# Reshaping a nanobody against 7-alpha-hydroxysteroid dehydrogenase

The target is a bacterial 7-alpha-hydroxysteroid dehydrogenase.

Target sequence: MDLGIRGKIALVTGASQGIGRAIALGLAQEGARVLAVARSAEKLEHLVHEIKASGGEAKAIPTDLGKSEELEGLLAQIQPFGPIELFLANTGGPRPSPAQELSPMDFRQAAENLLYPLVRLMEGLLPGMKAQGFGRVLAITSLAVKEPIENLALSNTLRAAVTGYLKTLSREVAPHGITVNTLAPGYTLTERVAEVFEYRAKQQGTSLEAALAQQAQQIPTGRLGRPEEIADVALFLLSSRSSYLTGQTVVVDGGFTRSLL

Starting nanobody, numbered sequentially along the chain: QVQLVESGGGLVQAGGSLRLSCAASGYTSGSYDMGWFRQAPGKEREGVAAMIPNEGSILYADSVKGRFTISRDKGKNTVYLQMDSLKPEDTATYYCAAAYLGADYDAAIHWGQGTQVTVSS

Here is the predicted structure of the unmutated complex.
């Protein structure tokens, strides 16, 4: 299947590791020109080097999206490349906490990291997408948007807010050839997740394989997903071929969640 | 930011006891897997004891079972390691660690700077 994204400009936030990195690599392999955004300049340069070594095109833009001045700087830095046609919004999740232990300030800080930058980026990116008559917006969220996850009150709240905003936006921009979706990954064996299972295996005196197998018992596929498996779905949702799919939450979780909708 | 500070290490004679403390800041919940690791000179870091909050489980390395006890003071956000019947082979730098598996792909591990325990014969 030709995804029809060769030569299109993609902005990928949270691109330095994990699912965001896998998506940036996949977009570059399909011929997109990748603008990779994350806080770690070192990790971004490693990603850009890998993309260029494979014949792709990429640029690293180190940015803390939680700081409005840096976010404005990002918008200025991407302008010379022309309109952004593909936008992947990905951020790390906020810290775990029960709802009763959180203050209003904790929610303000989570919004500064997860919600307000997204709104500002959409404000900056939409005019170019409208002028092109083409745009693909995808946000990586969490299974928290299907059902609350214990001890993740900030994520449960802010990921739902992002979903509500993007659903509303999708209906408004659809006449302009722009799709807006979210992707909710299930248990995915990122480098950070693997480190936690190595930690648990060492504490339990078991192998990494045994610790992973224990977690996998709850997943109908019998295993954790790979970042590339999440990225494959994300690439389709960012492709020219997904033109009738908008306003949706797409769950990629090996069958973990039980909800029908 | 999560920060972990160990204390309570020192020099002790074989058969003696020490109590290590790990003061945690930057988080306020028992949502983290809390544990102790140790590393002797020239050896790899190994797990010693862990508290897993969601399962309520406490785990010990075979080499320390019956001698070491992990516990927590919820009011002070502090994890303890009571080490009794110490042996020269328990000599190591002891590290506190906190780990979480967040939603479904979010994870973090945080390490303290370590505290030295030396057991003389």
């Amino acid at each position: 299947m030709d995804l029809g994204i060769r030569g299109k400009i993609a902005l990928v936030t949270g691109a330095s590791q994990g699912i965001g990195r896998a998506i940036a690599l996949g977009l570059a392999q399909e011929g997109a020109r990748v603008l990779a955004v994350a806080r770690s300049a070192e990790k971004l340069e490693h990603l850009v080097h890998e993309i260029k070594a494979s014949g792709g095109e990429a640029k690293a833009i180190p940015t803390d999206l939680g700081k409005s001045e840096e976010l404005e700087g990002l918008l200025a830095q991407i302008q010379p490349f022309g309109p952004i046609e593909l936008f992947l919004a990905n951020t790390g999740g906020p810290r775990p906490s029960p709802a009763q232990e959180l203050s209003p300030m904790d929610f303000r800080q989570a919004a500064e990291n997860l919600l307000y930058p997204l709104v500002r980026l959409m404000e900056g990116l939409l005019p170019g997408m409208k002028a092109q008559g083409f745009g693909r917006v995808l946000a990586i969220t969490s299974l928290a948007v299907k059902e609350p996850i214990e001890n993740l009150a900030l994520s449960n709240t802010l990921r739902a807010a992002v979903t509500g905003y993007l659903k509303t936006l999708s209906r408004e921009v659809a006449p302009h050839g722009i799709t807006v979706n979210t992707l909710a990954p299930g248990y995915t064996l990122t480098e950070r997740v693997a480190e936690v299972f190595e930690y648990r295996a060492k504490q339990q005196g078991t192998s990494l394989e045994a610790a992973l197998a224990q977690q996998a018992q709850q997943i109908p596929t019998g295993r954790l997903g790979r970042p590339e498996e999440i990225a494959d779905v994300a690439l389709f949702l960012l492709s020219s071929r997904s033109s009738y799919l908008t306003g949706q939450t797409v769950v990629v979780d090996g069958g973990f969640t039980r909800s029908l909708l | 930011q999560v920060q972990l500070v160990e204390s309570g290490g020192g020099l002790v004679q074989a058969g003696g006891s020490l109590r290590l403390s790990c003061a945690a800041s930057g988080y306020t919940s028992g949502s983290y897997d809390m544990g102790w690791f140790r590393q002797a000179p020239g050896k790899e870091r190994e797990g010693v004891a862990a508290m897993i909050p969601n399962e309520g489980s406490i785990l010990y390395a075979d080499s320390v079972k019956g001698r070491f006890t992990i516990s927590r003071d919820k009011g002070k956000n502090t994890v303890y390691l009571q080490m009794d019947s110490l042996k020269p082979e328990d000599t190591a730098t002891y590290y506190c660690a906190a780990a979480y598996l967040g939603a479904d792909y979010d994870a973090a591990i945080h390490w303290g700077q370590g505290t030295q325990v030396t057991v003389s014969s």

All structures and outcomes here are computed predictions, not measurements.

## CDR3 and its neighbours

The first mutant puts leucine in place of the nanobody's Asp104 and tyrosine in place of Asp106. Predicted binding is far weaker than for the starting design, which remains the template for further substitutions. Asp106 originally hydrogen-bonds to the backbone of target Gly93, but the mutant has no reliable pose to show what replaces that bond.

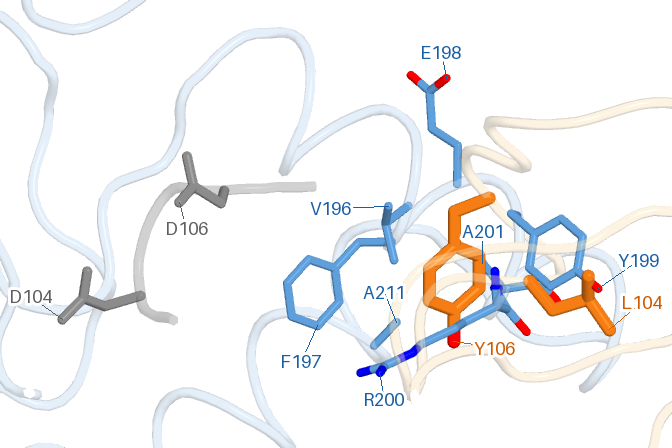
Leu104 and Tyr106 overlaid on the template's pose, with target Tyr199 and Arg200; old side chains are gray, new ones orange and target residues blue. Only one of the repeated predictions is pictured each time, with dashes for its possible hydrogen bonds; the text follows the consensus of the predictions, so the two can differ.

Next come leucine in place of Gly35, glutamate in place of Asp106, and valine in place of both Tyr100 and Ala107. The combination is expected to hurt badly. In the template, Tyr100 rests on target Pro96, and Ala107 on target Arg192 and Val193. The new arrangement is too uncertain to reveal a cause.

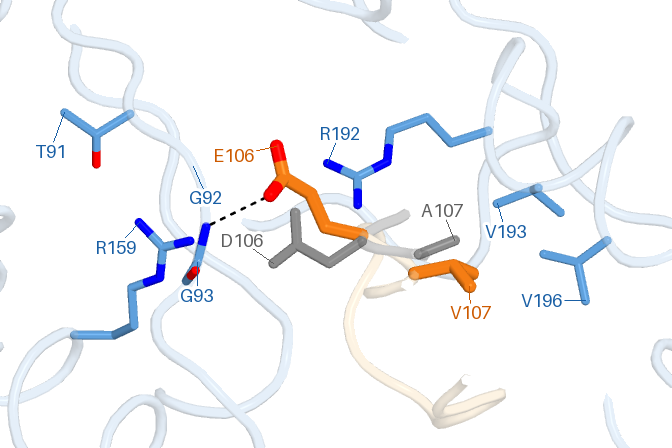
Valine at 107 and glutamate at 106, with target Gly93, Arg159 and Arg192.

With phenylalanine in place of Ala103 and glutamate in place of Ala107, predicted binding is weaker. Both alanines already touch the target, Ala103 at target Ile149. Crowding is plausible, although no dependable pose confirms it.

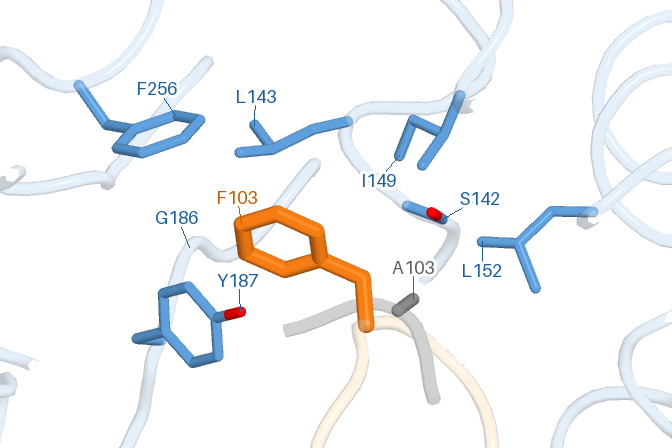
Phenylalanine at 103, with target Ile149, Tyr187 and Phe256.

Leucine in place of Ser31 and tryptophan in place of Ala103 come out far behind in the prediction. The small originals lie against target Asn151 and Ile149, respectively. Bulk may again be the problem, but this mutant cannot be placed reliably either.

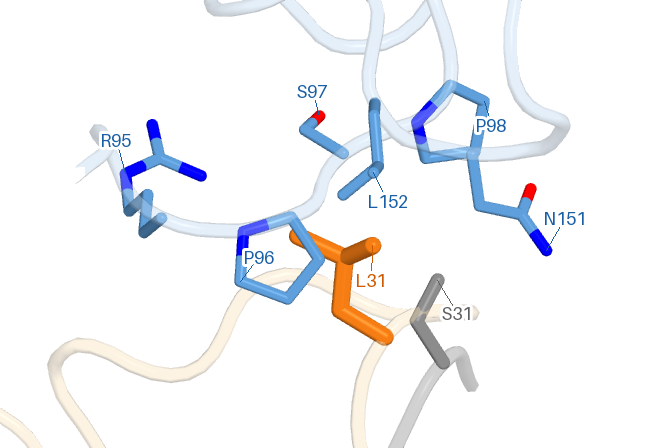
Leucine at 31 overlaid on the template's pose, with target Pro96 and Asn151.

Alanine in place of Ser31 and proline in place of Ala103 are predicted to strengthen binding, and this mutant becomes the template. Ala31 keeps target Asn151 and adds Pro96, while Pro103 keeps target Ile149 and adds Tyr187 and Phe256. Proline's compact ring probably suits those aromatic neighbours and may stiffen the loop, although either substitution could supply the gain.

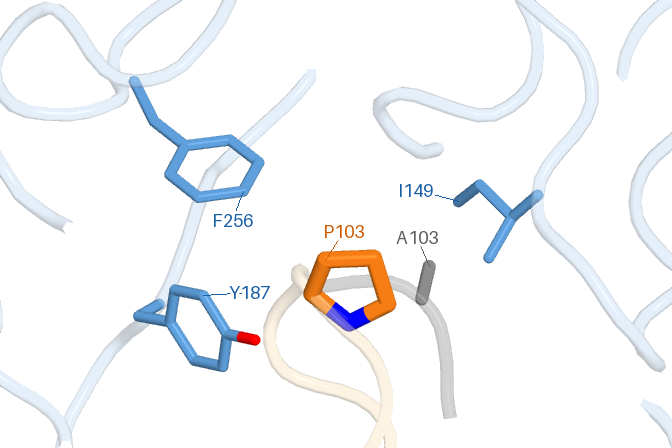
Proline at 103 with target Ile149, Tyr187 and Phe256, the previous binder overlaid on the new pose.

Methionine in place of Ile52 and threonine in place of Gly102 are expected to help, and both carry forward. Glycine only grazes target Tyr187, whereas threonine has a side chain to set against target Leu152. Binder Asn54 also gains a hydrogen bond to target Asn151. Neither residue at 52 makes steady contact, so any effect there is probably indirect.

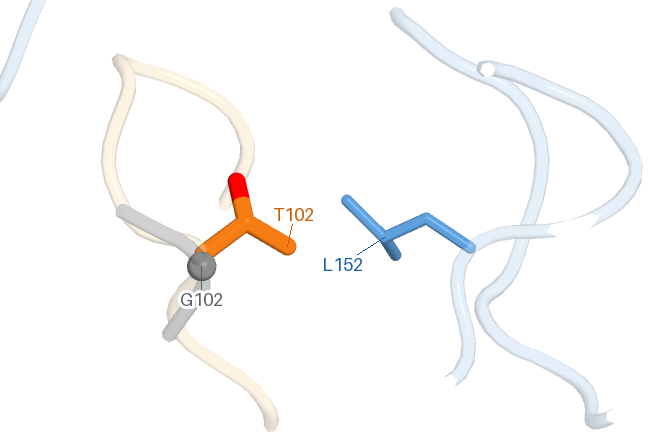
Threonine at 102, with target Leu152.

## The target surface from Gly93 to Glu101

Serine in place of Tyr100, with leucine in place of Asp106, is predicted to weaken binding. Serine scarcely reaches target Pro96, where tyrosine offers a broad ring. Leucine still touches target Gly93 but cannot form aspartate's hydrogen bond.

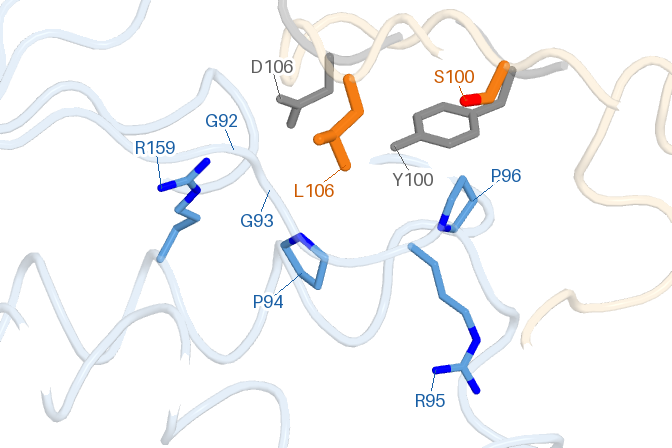
Leucine at 106 and serine at 100, with target Gly93 and Pro96.

Serine in place of Gly30, again with leucine in place of Asp106, comes out ahead in the prediction and becomes the template. Leu106 behaves as before, but Ser30 adds hydrogen bonding to target Glu101. Backbone bonds also appear from binder Tyr27 to target Arg95 and from binder Pro103 to target Tyr187. Since this mutant and the previous one share Leu106, their difference lies in gaining Ser30, keeping Tyr100, or both.

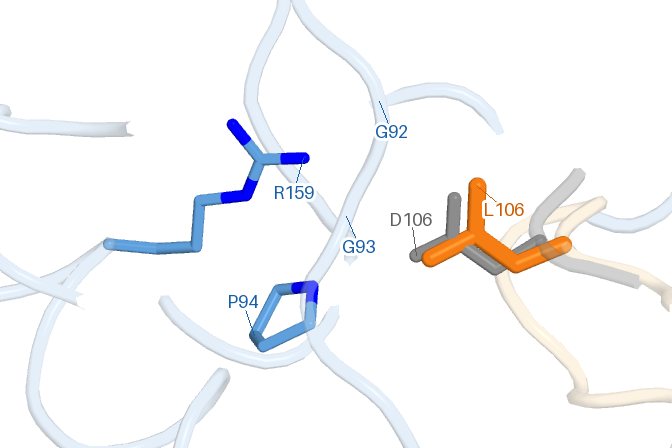
Leucine at 106, with target Gly93 and Arg159.

The next mutant has leucine in place of both Ala31 and Ala108, and serine in place of Tyr32. Predicted binding is much weaker. Leu31 adds contact with target Ser97 and position 108 stays peripheral, but Ser32 loses target Pro96. Binder Tyr27 and Ser29 also lose hydrogen bonds, suggesting that CDR1 sits less well.

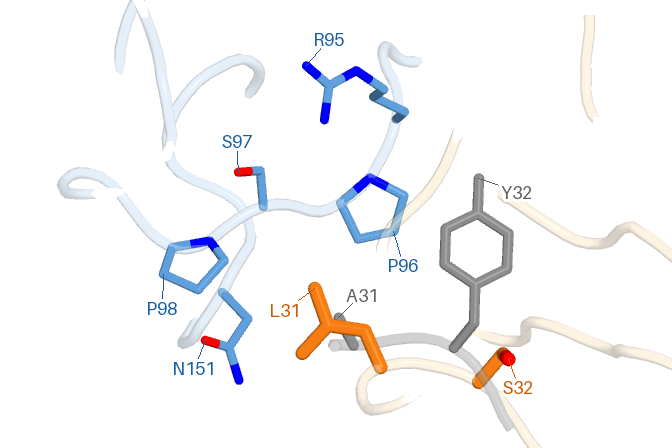
Leucine at 31 and serine at 32, with target Pro96, Ser97 and Asn151.

Glutamine in place of Tyr27, glutamate in place of Ser29 and isoleucine in place of Ala98 are expected to hurt greatly. Gln27 only brushes target Arg95, and Glu29 gives up serine's contacts with target Pro96 and Ser97. Position 98 hardly touches the target either way, so a loosened CDR1 is the likelier cause.

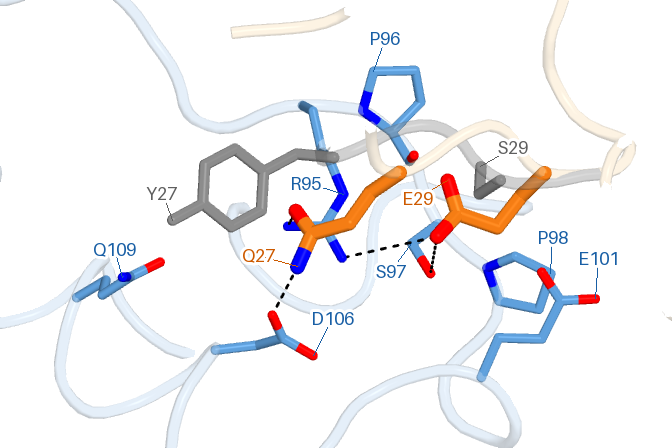
Glutamate at 29 and glutamine at 27, with target Arg95, Pro96 and Ser97.

## The Ser142 pocket and the Tyr199 helix of the target

Phenylalanine in place of Gly35, isoleucine in place of Ala97 and tyrosine in place of Asp104 fall far behind in the prediction. Tyr104 reaches target Leu143, Ile149 and Phe256 but forfeits the hydrogen bond to target Ser142. Phe35 meets target Arg200 and Gln203, while binder positions 97 and 99 lose target Tyr199. The added bulk seems to displace useful contacts.

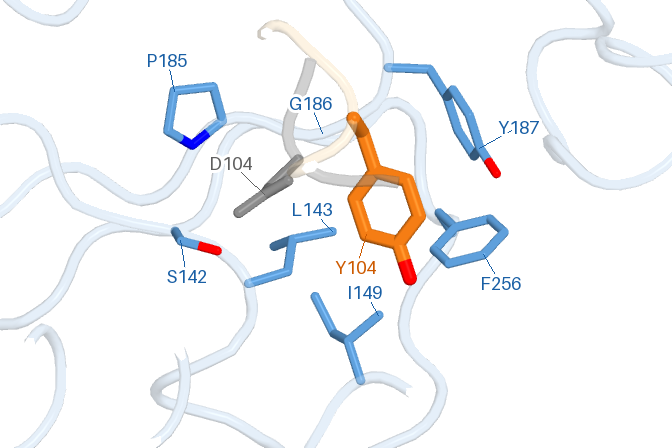
Tyrosine at 104, with target Ser142, Leu143 and Phe256.

Another mutant combines leucine in place of Glu55, glycine in place of Tyr105, glutamate in place of Leu106 and valine in place of Ile109. Predicted binding is stronger, and all four enter the template. Glu106 restores the hydrogen bond to target Gly93 and forms a salt bridge with target Arg159. This may outweigh losing Tyr105's packing against target Ile19, Ile140, Pro185 and Thr188. Val109 preserves the helix contacts, and Leu55 is marginal.

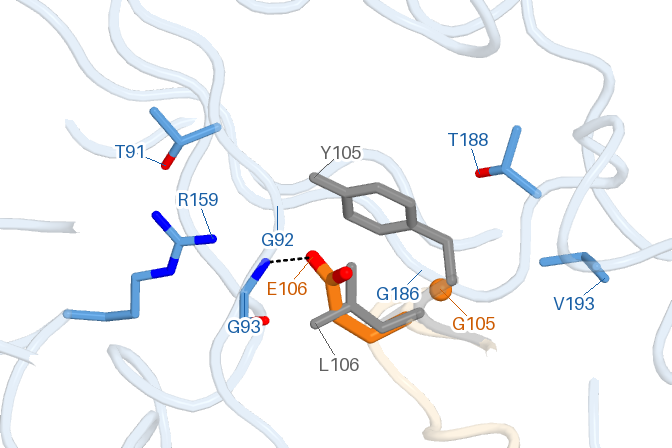
Glycine at 105 and glutamate at 106, with target Gly93, Arg159 and Gly186.

Glutamine in place of Tyr27, serine in place of Gly35 and methionine in place of Ala97 leave predicted binding about the same, so the template stands. Gln27 adds hydrogen bonds to the target's Arg95 and Asp106. Met97 keeps contact with target Tyr199, but binder Trp111 loses it. Gains and losses may cancel.

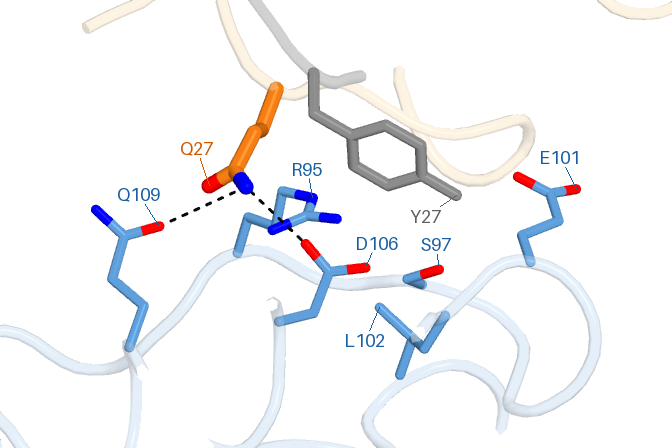
Glutamine at 27, with target Arg95 and Asp106.

Methionine in place of Leu59 and arginine in place of Pro103 are predicted to weaken binding. Met59 packs more closely against target Gln204. Arg103 retains target Ile149 and Phe256 but loses both packing and backbone hydrogen bonding with target Tyr187, which proline's fixed shape may support.

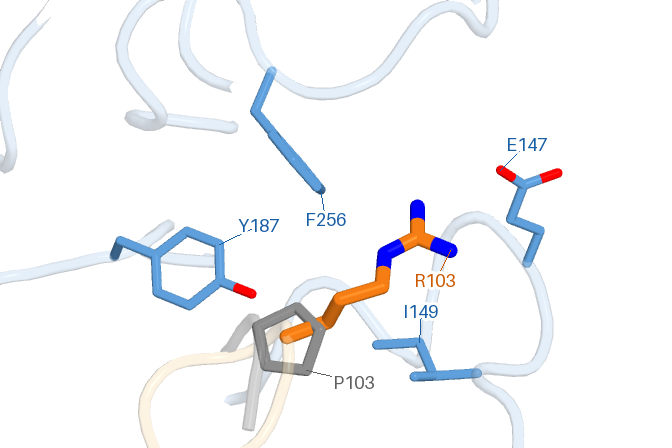
Arginine at 103, with target Ile149, Tyr187 and Phe256.

With methionine in place of Leu55 and tryptophan in place of both Tyr100 and Asp104, predicted binding is far weaker. Position 55 remains marginal, and Trp100 still lies on target Pro96. Trp104 touches more of the pocket but loses the hydrogen bond to target Ser142. Binder Pro103 also parts from target Phe256, suggesting that the large ring distorts the loop.

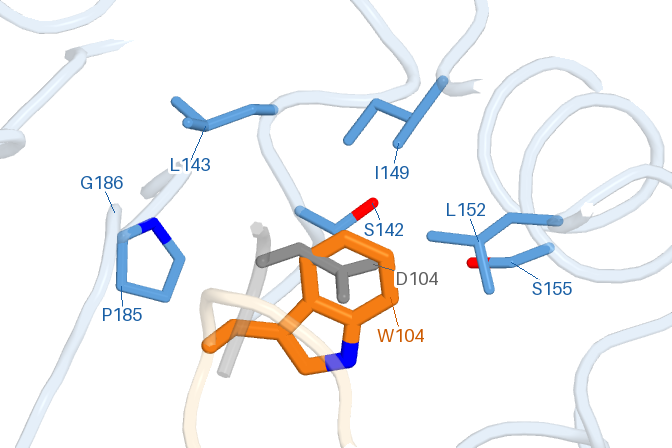
Tryptophan at 104, with target Ser142, Leu152 and Pro185.

Isoleucine in place of Tyr27, threonine in place of Ser30 and serine in place of Asp104 are expected to help, giving a new template. Ser104 keeps the bond to target Ser142 and adds others to the backbone of target Leu143 and Pro185, so a small hydroxyl appears to fit. CDR1's share is unclear: Ile27 loosens from target Arg95 and Thr30 loses target Glu101, while binder Thr28 gains target Ser97 and Pro98.

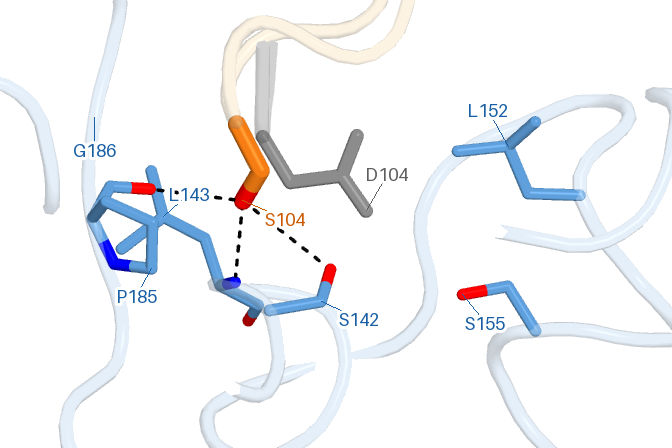
Serine at 104, with target Ser142, Leu143 and Pro185.

Leucine in place of Asp33 and valine in place of Pro103 come out far behind in the prediction. The original residues make backbone hydrogen bonds to target Tyr199 and Tyr187, respectively. Without a trustworthy pose for the mutant, the contacts cannot explain the loss.

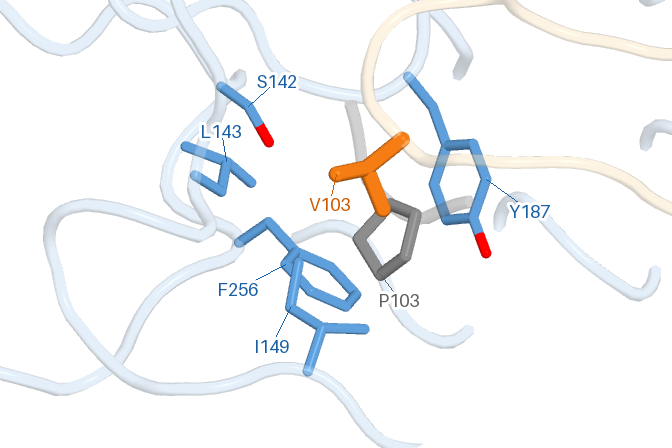
Valine at 103, with target Ile149, Tyr187 and Phe256.

## The whole interface

The best design is the last template, predicted to bind far more strongly than the start. It carries Ile27, Thr30, Ala31, Met52, Leu55, Thr102, Pro103, Ser104, Gly105, Glu106 and Val109.

Final sequence: QVQLVESGGGLVQAGGSLRLSCAASGITSTAYDMGWFRQAPGKEREGVAAMMPNLGSILYADSVKGRFTISRDKGKNTVYLQMDSLKPEDTATYYCAAAYLTPSGEAAVHWGQGTQVTVSS

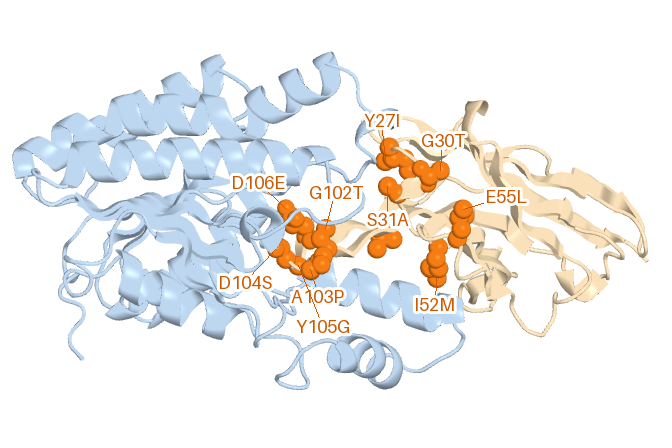
The final complex, with the target pale blue, the binder pale orange and side chains that differ from the start as orange spheres.

Substitutions arrive in groups, so preferences at single positions are inferences. In CDR3, the predictions favor threonine at 102 against target Leu152, proline at 103 among target Ile149, Tyr187 and Phe256, and a small hydrogen-bonding residue at 104 beside target Ser142. Glutamate at 106 suits target Gly93 and Arg159 in the final loop, although it also appears in an early mutant predicted to bind far more weakly.

Around this loop, they favor keeping binder Tyr32 and Tyr100 on target Pro96, with a small residue at 31 and Thr28 bonded to target Ser97. The target helix around Tyr199 takes mostly nonpolar contacts from binder Phe37, Ala97, Ala99, Leu101, Ala107, Val109 and Trp111.

The predictions disfavor mutants with bulky residues at 31, 35, 103 or 104, and those that remove the aromatic rings at 32 or 100. Extra packing appears to be a poor trade when it displaces existing hydrogen bonds.